# Side-chain swaps in an antibody Fv against Ignatzschineria DC083_04190

The starting design is an antibody Fv modelled against a helix, a strand and nearby loops of the UPF0102 protein DC083_04190 from Ignatzschineria. All structures and effects on binding are computed rather than measured.

Target sequence: MTTHKAIGQQGEAIAQNYLIAQGCTILRTNYHSRYGEIDIIAEDSAGVLLFIEVKYRKNEFFASAASSVTSQKLQKIAQTIACYLQQYPTTQPLRIDLITIIGQSPYQIDWLQNITL

Starting design: VH: QVQLVQSGAEVKKPGASVKVSCKAFGYNFLAYLMHWVRQAPGQGLEWVGWIFPINGKTRYAQKFQGRVTMTRDTSISTAYMELSRLRSDDTAVYYCARLRHSGGPKLDSWGQGTMVTVSS VL: DIQMTQSPSSVSASVGDRVTIACQASQYIRDHLNWYQQRPGKAPQLLIYKASNLESGVPSRFSGSGSGTDFTLTINSLQPEDFATYYCQQSRGQPYTFGGGTKLEIK

A model of the two together, with the target as the first chain:
């Protein structure tokens, strides 16, 4: 079934497999708080705890505007991270990343690290 | 329905190469890692490696480095595993299996297996 | 690499019995453990993922438990089709290693 929901689930599948191929361990997906959601929580090979937003666009035309995360969205992500850390305390370094996926065979995948800077 | 269909059994002599194919049906072939796992007669499961069909990236078990090559043809949704310089202890059933990662990584769909026999 | 140890290597049981199979990881893997069933002459099939979640279509007589390093697969009220080899596999860190298998045989 190729609905809007199925297309979004396909983008998340690509992103998760991409991260695994890059040597990451997927810890959780679709973590919710009252403030928002984190698409992927992962750990890289260096032990950095990653909070990853995934964006998928079928068409490259709108990709540049969608390649960033607004300051309002970043604030919601940070609040959701705070909720996560109350449940799962850690001393690991933390990072917020963005994975963008554009197209459909071929796909263009970009991993934008440390989008809080 | 997800289905993985593998090429038929092979009989090879030591020193030869074998290329096993795995055709995928019922899902987006590009989006999921394809693992290869082998099983010698009467033995357990042994991971050989994986390929990511979206970009062709591979990872091989250290034991097979230099002897295994994994490729894919995206136009026909098919993954390949080639093992070279065969020896008798490479005799095994070779399986392809798809990695599903929702709820954690797991091999949720397996091909029927390809028996490779290496004998003098 | 994370080593996985299964015990026992084989077990004999009768239809209707309750069987447990153990799997131990060489290091902490949280709940990142899968179980597979392999009937004779067939490919493995996923039974349980993430320690305790039944794959779709798997009978409820199968259950998984454990976390950390010690895990158990339980089969309640054994059926004829359950005579197979069972493998655990950790998915915490690559390579995702398998246990040595437990062969369940009819008594």
């Amino acid at each position: 079934m190729t609905t809007h929901k199925a297309i979004g689930q396909q983008g998340e599948a690509i992103a998760q497999n991409y991260l695994i191929a890059q040597g990451c361990t997927i810890l959780r997906t679709n973590y919710h708080s009252r403030y928002g959601e984190i698409d992927i929580i992962a750990e890289d090979s260096a032990g950095v705890l990653l909070f990853i937003e995934v964006k998928y666009r079928k068409n490259e035309f709108f990709a540049s505007a969608a390649s960033s995360v607004t300051s309002q969205k970043l604030q919601k992500i940070a609040q959701t991270i705070a909720c996560y850390l109350q449940q799962y305390p850690t001393t690991q370094p933390l990072r917020i990343d963005l994975i963008t996926i554009i197209g459909q065979s071929p796909y263009q995948i970009d991993w934008l690290q440390n989008i809080t800077l | 329905q997800v289905q993985l269909v593998q090429s038929g059994a092979e009989v090879k002599k030591p020193g030869a190469s074998v290329k096993v194919s795995c055709k995928a049906f019922g899902y987006n072939f590009l989006a999921y890692l394809m693992h290869w796992v082998r099983q010698a007669p009467g033995q357990g499961l042994e991971w050989v490696g994986w390929i990511f069909p979206i970009n062709g990236k591979t990872r091989y078990a250290q034991k097979f480095q230099g002897r295994v090559t994994m490729t894919r043809d995206t136009s026909i949704s098919t993954a390949y595993m080639e093992l070279s310089r065969l020896r008798s202890d490479d005799t095994a059933v070779y399986y392809c299996a798809r990695l599903r990662h929702s709820g954690g990584p797991k091999l949720d769909s397996w091909g029927q297996g390809t028996m490779v026999t290496v004998s003098s | 690499d994370i080593q996985m140890t299964q015990s026992p290597s084989s077990v004999s049981a009768s239809v209707g019995d309750r069987v447990t199979i153990a799997c131990q990881a060489s290091q902490y893997i949280r709940d990142h453990l899968n179980w597979y069933q392999q009937r004779p002459g067939k490919a493995p099939q996923l039974l349980i993922y993430k320690a305790s979640n039944l794959e779709s279509g798997v009978p409820s007589r199968f259950s998984g438990s454990g976390s950390g390093t010690d895990f158990t697969l339980t089969i309640n009220s054994l059926q004829p089709e359950d005579f197979a080899t069972y493998y655990c596999q950790q998915s915490r860190g690559q390579p995702y290693t398998f246990g040595g298998g437990t062969k369940l045989e009819i008594k």

HC and LC mark the binder's heavy- and light-chain residues, and numbering is sequential along each chain.

The heavy chain covers the helix. The backbones of HC A31 and HC L33 hydrogen-bond to target N17, while HC W50, HC F52 and HC I54 rest on a largely hydrophobic surface that includes target I14, Y18, A21 and Y107. On the light-chain side, LC R92 reaches target T25 and E43. Each round is compared with the parent, the best design up to that point.

## Round 1: LC R92K

LC R92K is expected to leave binding about the same, so the parent stays. Arginine forms a salt bridge with target E43 and a backbone hydrogen bond to target T25, whereas lysine only grazes T25. This suggests that the salt bridge adds little overall.

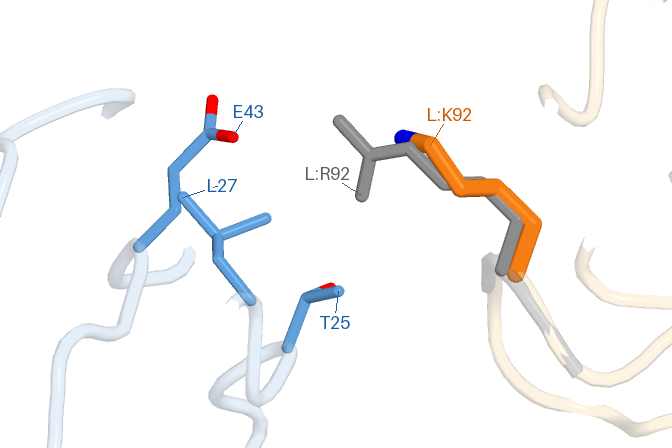
LC R92K near target T25, L27 and E43, with the old side chain gray, the new one orange and target residues blue. Here and below, any dashes link polar atoms that lie close in one sampled model; a bond that most other predictions lack is treated as absent in the text.

## Round 2: HC Y32H

HC Y32H is expected to help, and the variant becomes the parent. Tyrosine rests against target A13, while the smaller histidine only brushes target A13 and N17. Elsewhere, HC A31 loses its packing with target I14, HC L33 its packing with target N17, and HC K57 its hydrogen bond to the target A21 backbone. These contacts do not explain the gain.

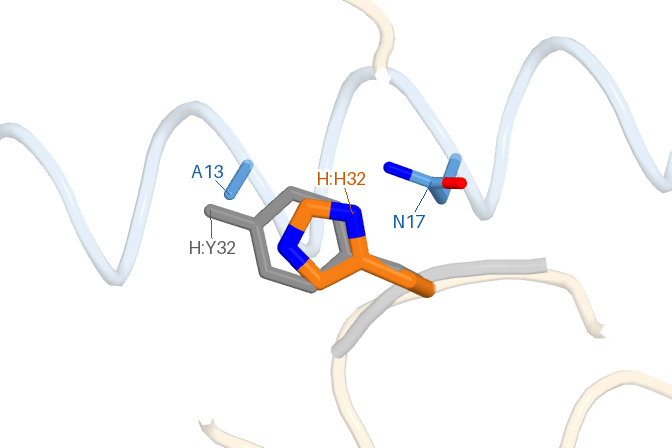
HC Y32H beside target A13 and N17.

## Round 3: HC L33V

With HC L33V, the design is expected to be a much weaker binder, and leucine stays. Leucine lies against target I20 while its backbone bonds to target N17. The valine variant has no reliable pose, perhaps because a shorter side chain that branches next to the backbone fits this spot poorly.

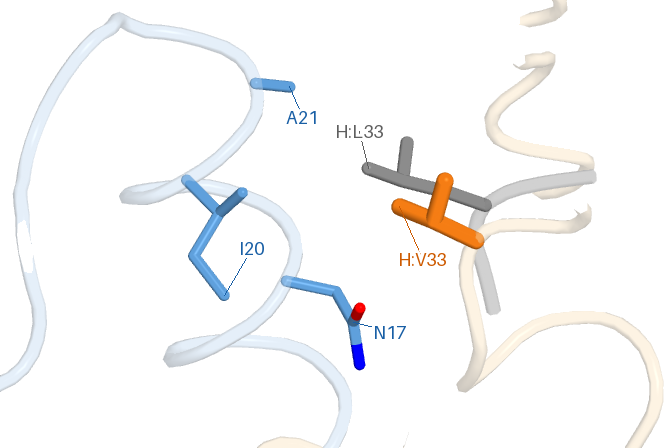
HC L33V with target N17, I20 and A21.

## Round 4: HC F52L + LC Y96M

HC F52L + LC Y96M is expected to hurt greatly and is dropped. In the parent, HC F52 sits against target N17 and Y18, and LC Y96 has only a glancing contact with target I20. The variant cannot be placed with confidence. Losing the flat phenylalanine ring is a plausible cause, but neither swap is tested alone.

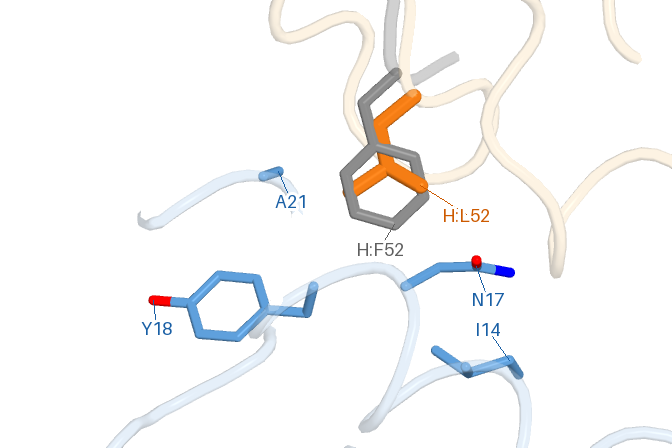
HC F52L among target I14, N17, Y18 and A21.

## Round 5: HC L30D + LC R92Y

A stronger binder is expected from HC L30D + LC R92Y, and both swaps carry forward. Leucine simply lies against target S105 and Y107, whereas aspartate hydrogen-bonds to S105 and keeps the Y107 contact. LC Y92 retains the backbone bond to target T25, rests against that residue, and replaces the salt bridge to target E43 with a hydrogen bond.

The HC L33 and HC K57 contacts lost in round 2 return, and LC R30 now meets target L27. Either swap, or both, could supply the gain.

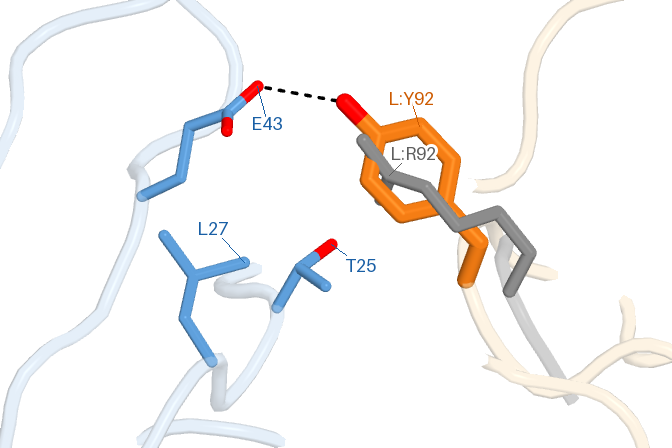
LC R92Y beside target T25, L27 and E43.

## Round 6: HC I54Q

HC I54Q is expected to hurt badly, leaving the parent in place. Isoleucine nestles among target I14, Y107 and I109, and no dependable pose emerges with glutamine. A polar amide probably suits this hydrophobic patch poorly, since it would shed water without finding good bonding partners.

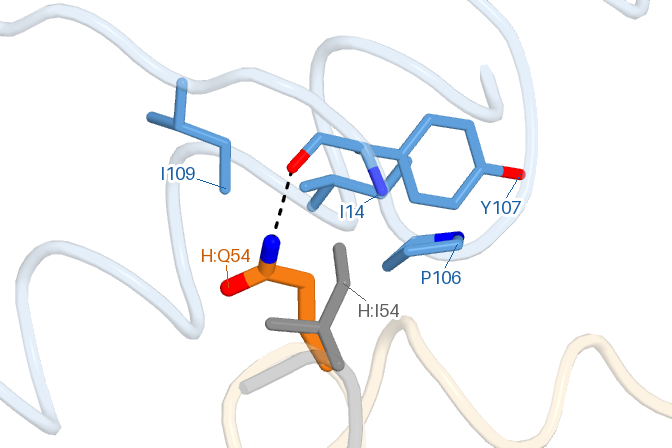
HC I54Q with target I14, P106, Y107 and I109.

## Round 7: HC N28I + LC Y92R

The HC N28I + LC Y92R variant is expected to be a far weaker binder and is set aside. Isoleucine cannot make asparagine's side-chain hydrogen bond to target Y107, and arginine removes the ring lying on target T25. The new contacts are uncertain. Earlier parents hold a pose with LC R92, which casts suspicion on HC N28I without isolating it.

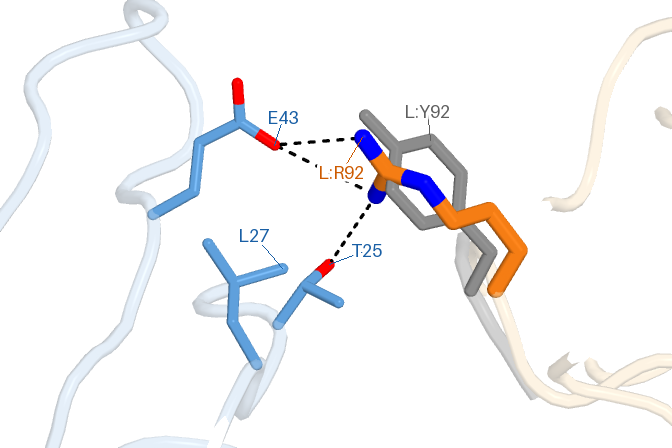
LC Y92R near target T25, L27 and E43.

## Round 8: HC L33F + HC L99Y

Together, HC L33F + HC L99Y are expected to hurt severely, and neither is kept. Both leucines contact target I20, and HC L33 also meets target N17. Two aromatic rings may overcrowd this part of the helix, although there is no trustworthy pose to confirm it.

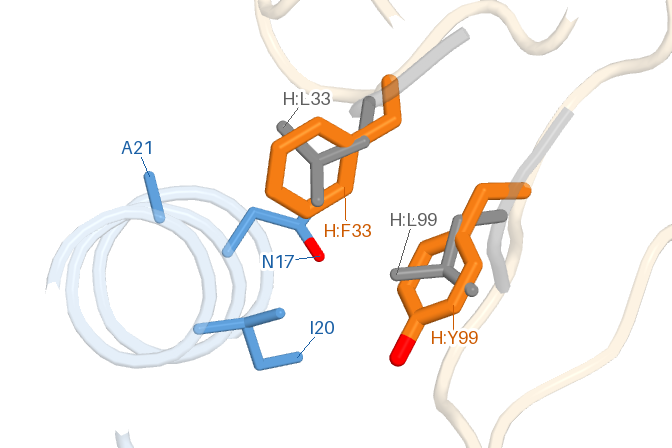
HC L33F + HC L99Y around target N17, I20 and A21.

## Round 9: HC A31E + HC H32T

HC A31E + HC H32T is expected to give a much weaker binder, so the parent stands. HC A31 bonds through its backbone to target N17, and HC H32 lightly touches target A13 and N17. The variant's placement is unresolved. A larger, charged glutamate or a branched threonine could disturb the loop that presents this backbone bond.

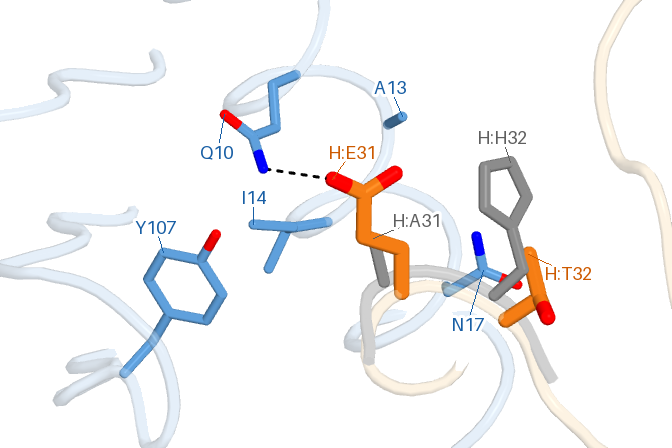
HC A31E + HC H32T with target Q10, A13, I14, N17 and Y107.

## Round 10: HC D30I + HC W50I

A large loss in binding is expected from HC D30I + HC W50I, which is not carried forward. The swaps remove the carboxylate that bonds to target S105 and the broad ring that covers target A21, and no reliable pose remains. Earlier parents tolerate leucine at HC position 30, so losing tryptophan may matter more, but the effects are not separated.

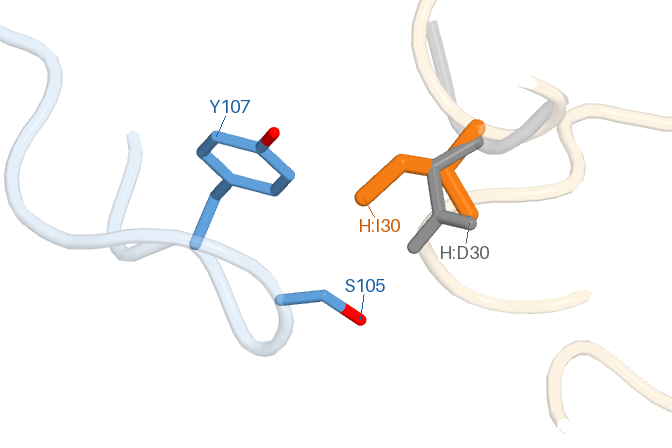
HC D30I, laid onto the parent's pose, beside target S105 and Y107.

## Round 11: HC L33W

HC L33W is expected to hurt greatly and is discarded. Leucine fits against target N17 and I20, whereas the tryptophan variant cannot be positioned reliably. The indole is probably too bulky for a site where the binder's backbone comes so close to the helix.

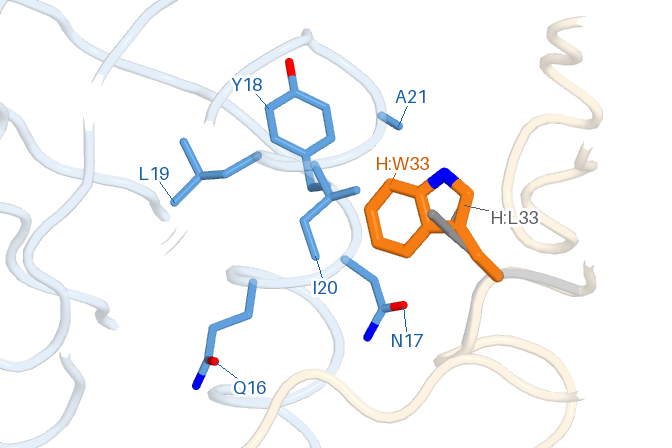
HC L33W, laid onto the parent's pose, with target Q16 through A21.

## Round 12: HC H101T

HC H101T is expected to help and gives the new parent. Histidine leans on target A13 and Q16. Threonine hydrogen-bonds to target Q16 and N17 and fits against target Q16 and I20. The backbones of HC S102 and HC G103 also gain bonds to target Q16 and T29, respectively. A compact hydroxyl-bearing residue appears to let this loop, CDR-H3, settle more closely on the target.

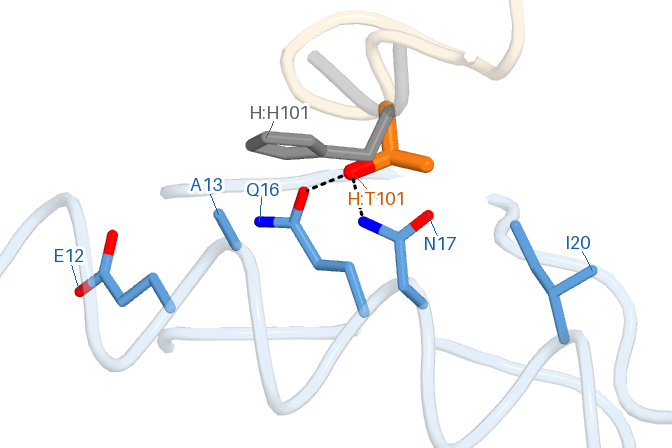
HC H101T among target E12, A13, Q16, N17 and I20.

## Round 13: HC T101H + LC H32N

With HC T101H + LC H32N, the design is expected to be a weaker binder, and the parent is retained. The restored histidine meets target A13 and Q16 and bonds to target N17, but threonine's bond to Q16 and the backbone bonds of HC S102 and HC G103 disappear. LC H32 bonds to the target I26 backbone and touches target L27, while asparagine makes no lasting contact. Both sets of losses may contribute.

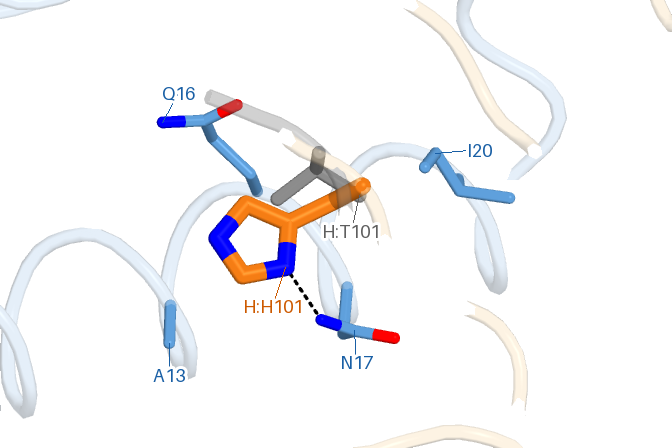
HC T101H with target A13, Q16, N17 and I20.

## Round 14: HC L33S

HC L33S is expected to hurt and is not adopted. Serine keeps the backbone bond to target N17 and adds a side-chain bond to it. However, leucine's packing against target N17 and I20 is gone, as is the bond from HC T101 to N17. The added polar contact apparently cannot make up for these losses.

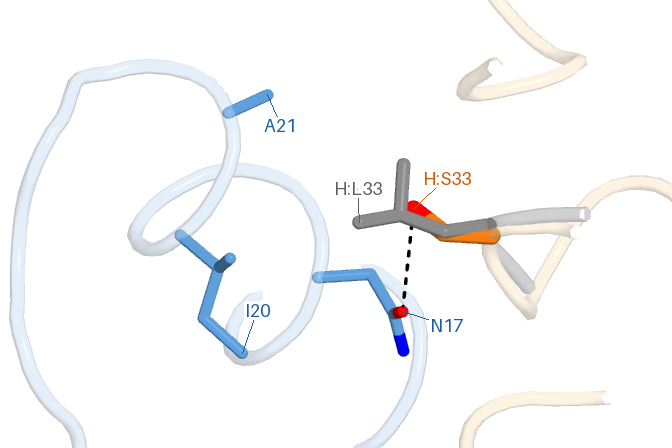
HC L33S beside target N17, I20 and A21.

## Round 15: HC L99E

Little change in binding is expected from HC L99E, and leucine stays. In this parent, leucine only skims target N17 and I20, and glutamate does the same. Such light contact may be why a charge is tolerated.

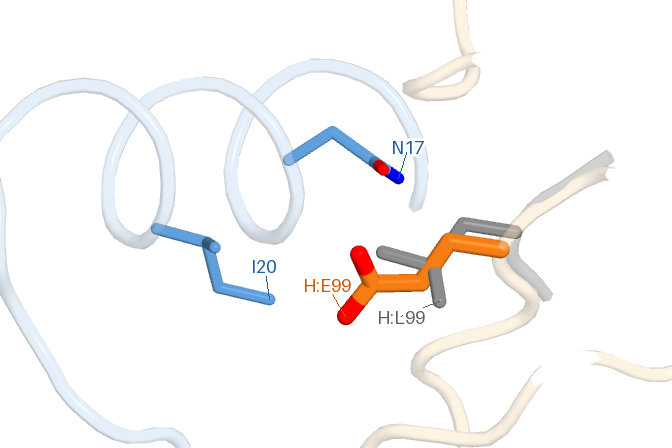
HC L99E near target N17 and I20.

## Final design: HC L30D + HC Y32H + HC H101T + LC R92Y

The best-ranked variant is the one from round 12. Its interface is predicted with confidence, and it is expected to be a far stronger binder than the starting design.

Final design: VH: QVQLVQSGAEVKKPGASVKVSCKAFGYNFDAHLMHWVRQAPGQGLEWVGWIFPINGKTRYAQKFQGRVTMTRDTSISTAYMELSRLRSDDTAVYYCARLRTSGGPKLDSWGQGTMVTVSS VL: DIQMTQSPSSVSASVGDRVTIACQASQYIRDHLNWYQQRPGKAPQLLIYKASNLESGVPSRFSGSGSGTDFTLTINSLQPEDFATYYCQQSYGQPYTFGGGTKLEIK

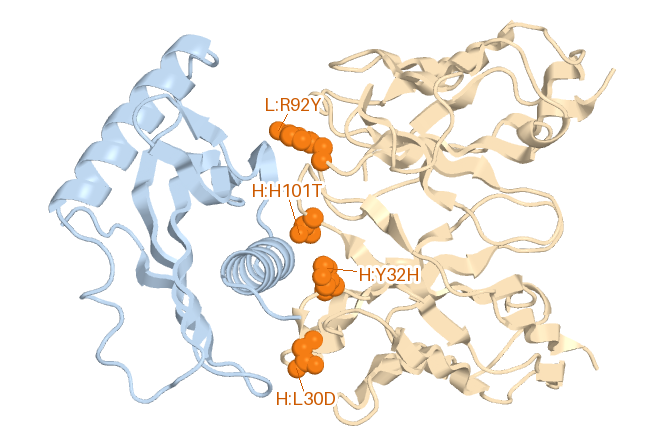
The final complex, with the target pale blue, the binder pale orange and side chains that differ from the start as orange spheres.

## What this target wants from a binder

The predictions favor hydrogen bonds to target Q16 and N17, flanked by well-fitted hydrophobic side chains. The small, polar HC T101 supplies these bonds along with the backbones of HC A31, HC L33 and HC S102. Leucine is preferred at HC position 33, against target N17 and I20, and the nonpolar HC I54 suits the patch of target I14, Y107 and I109. Histidine is favored over tyrosine at HC position 32, for reasons the contacts do not reveal.

Evidence from paired swaps is less direct. It supports aromatic HC W50 and HC F52 on the helix, polar HC N28 and HC D30 by target Y107 and S105, and LC H32 and LC Y92 along target T25 to L27. A salt bridge to target E43 appears dispensable, and HC position 99 tolerates glutamate.

The predictions argue against shrinking or enlarging HC L33, putting a polar amide at HC position 54 and, more tentatively, trading the interface's aromatic rings for aliphatic side chains.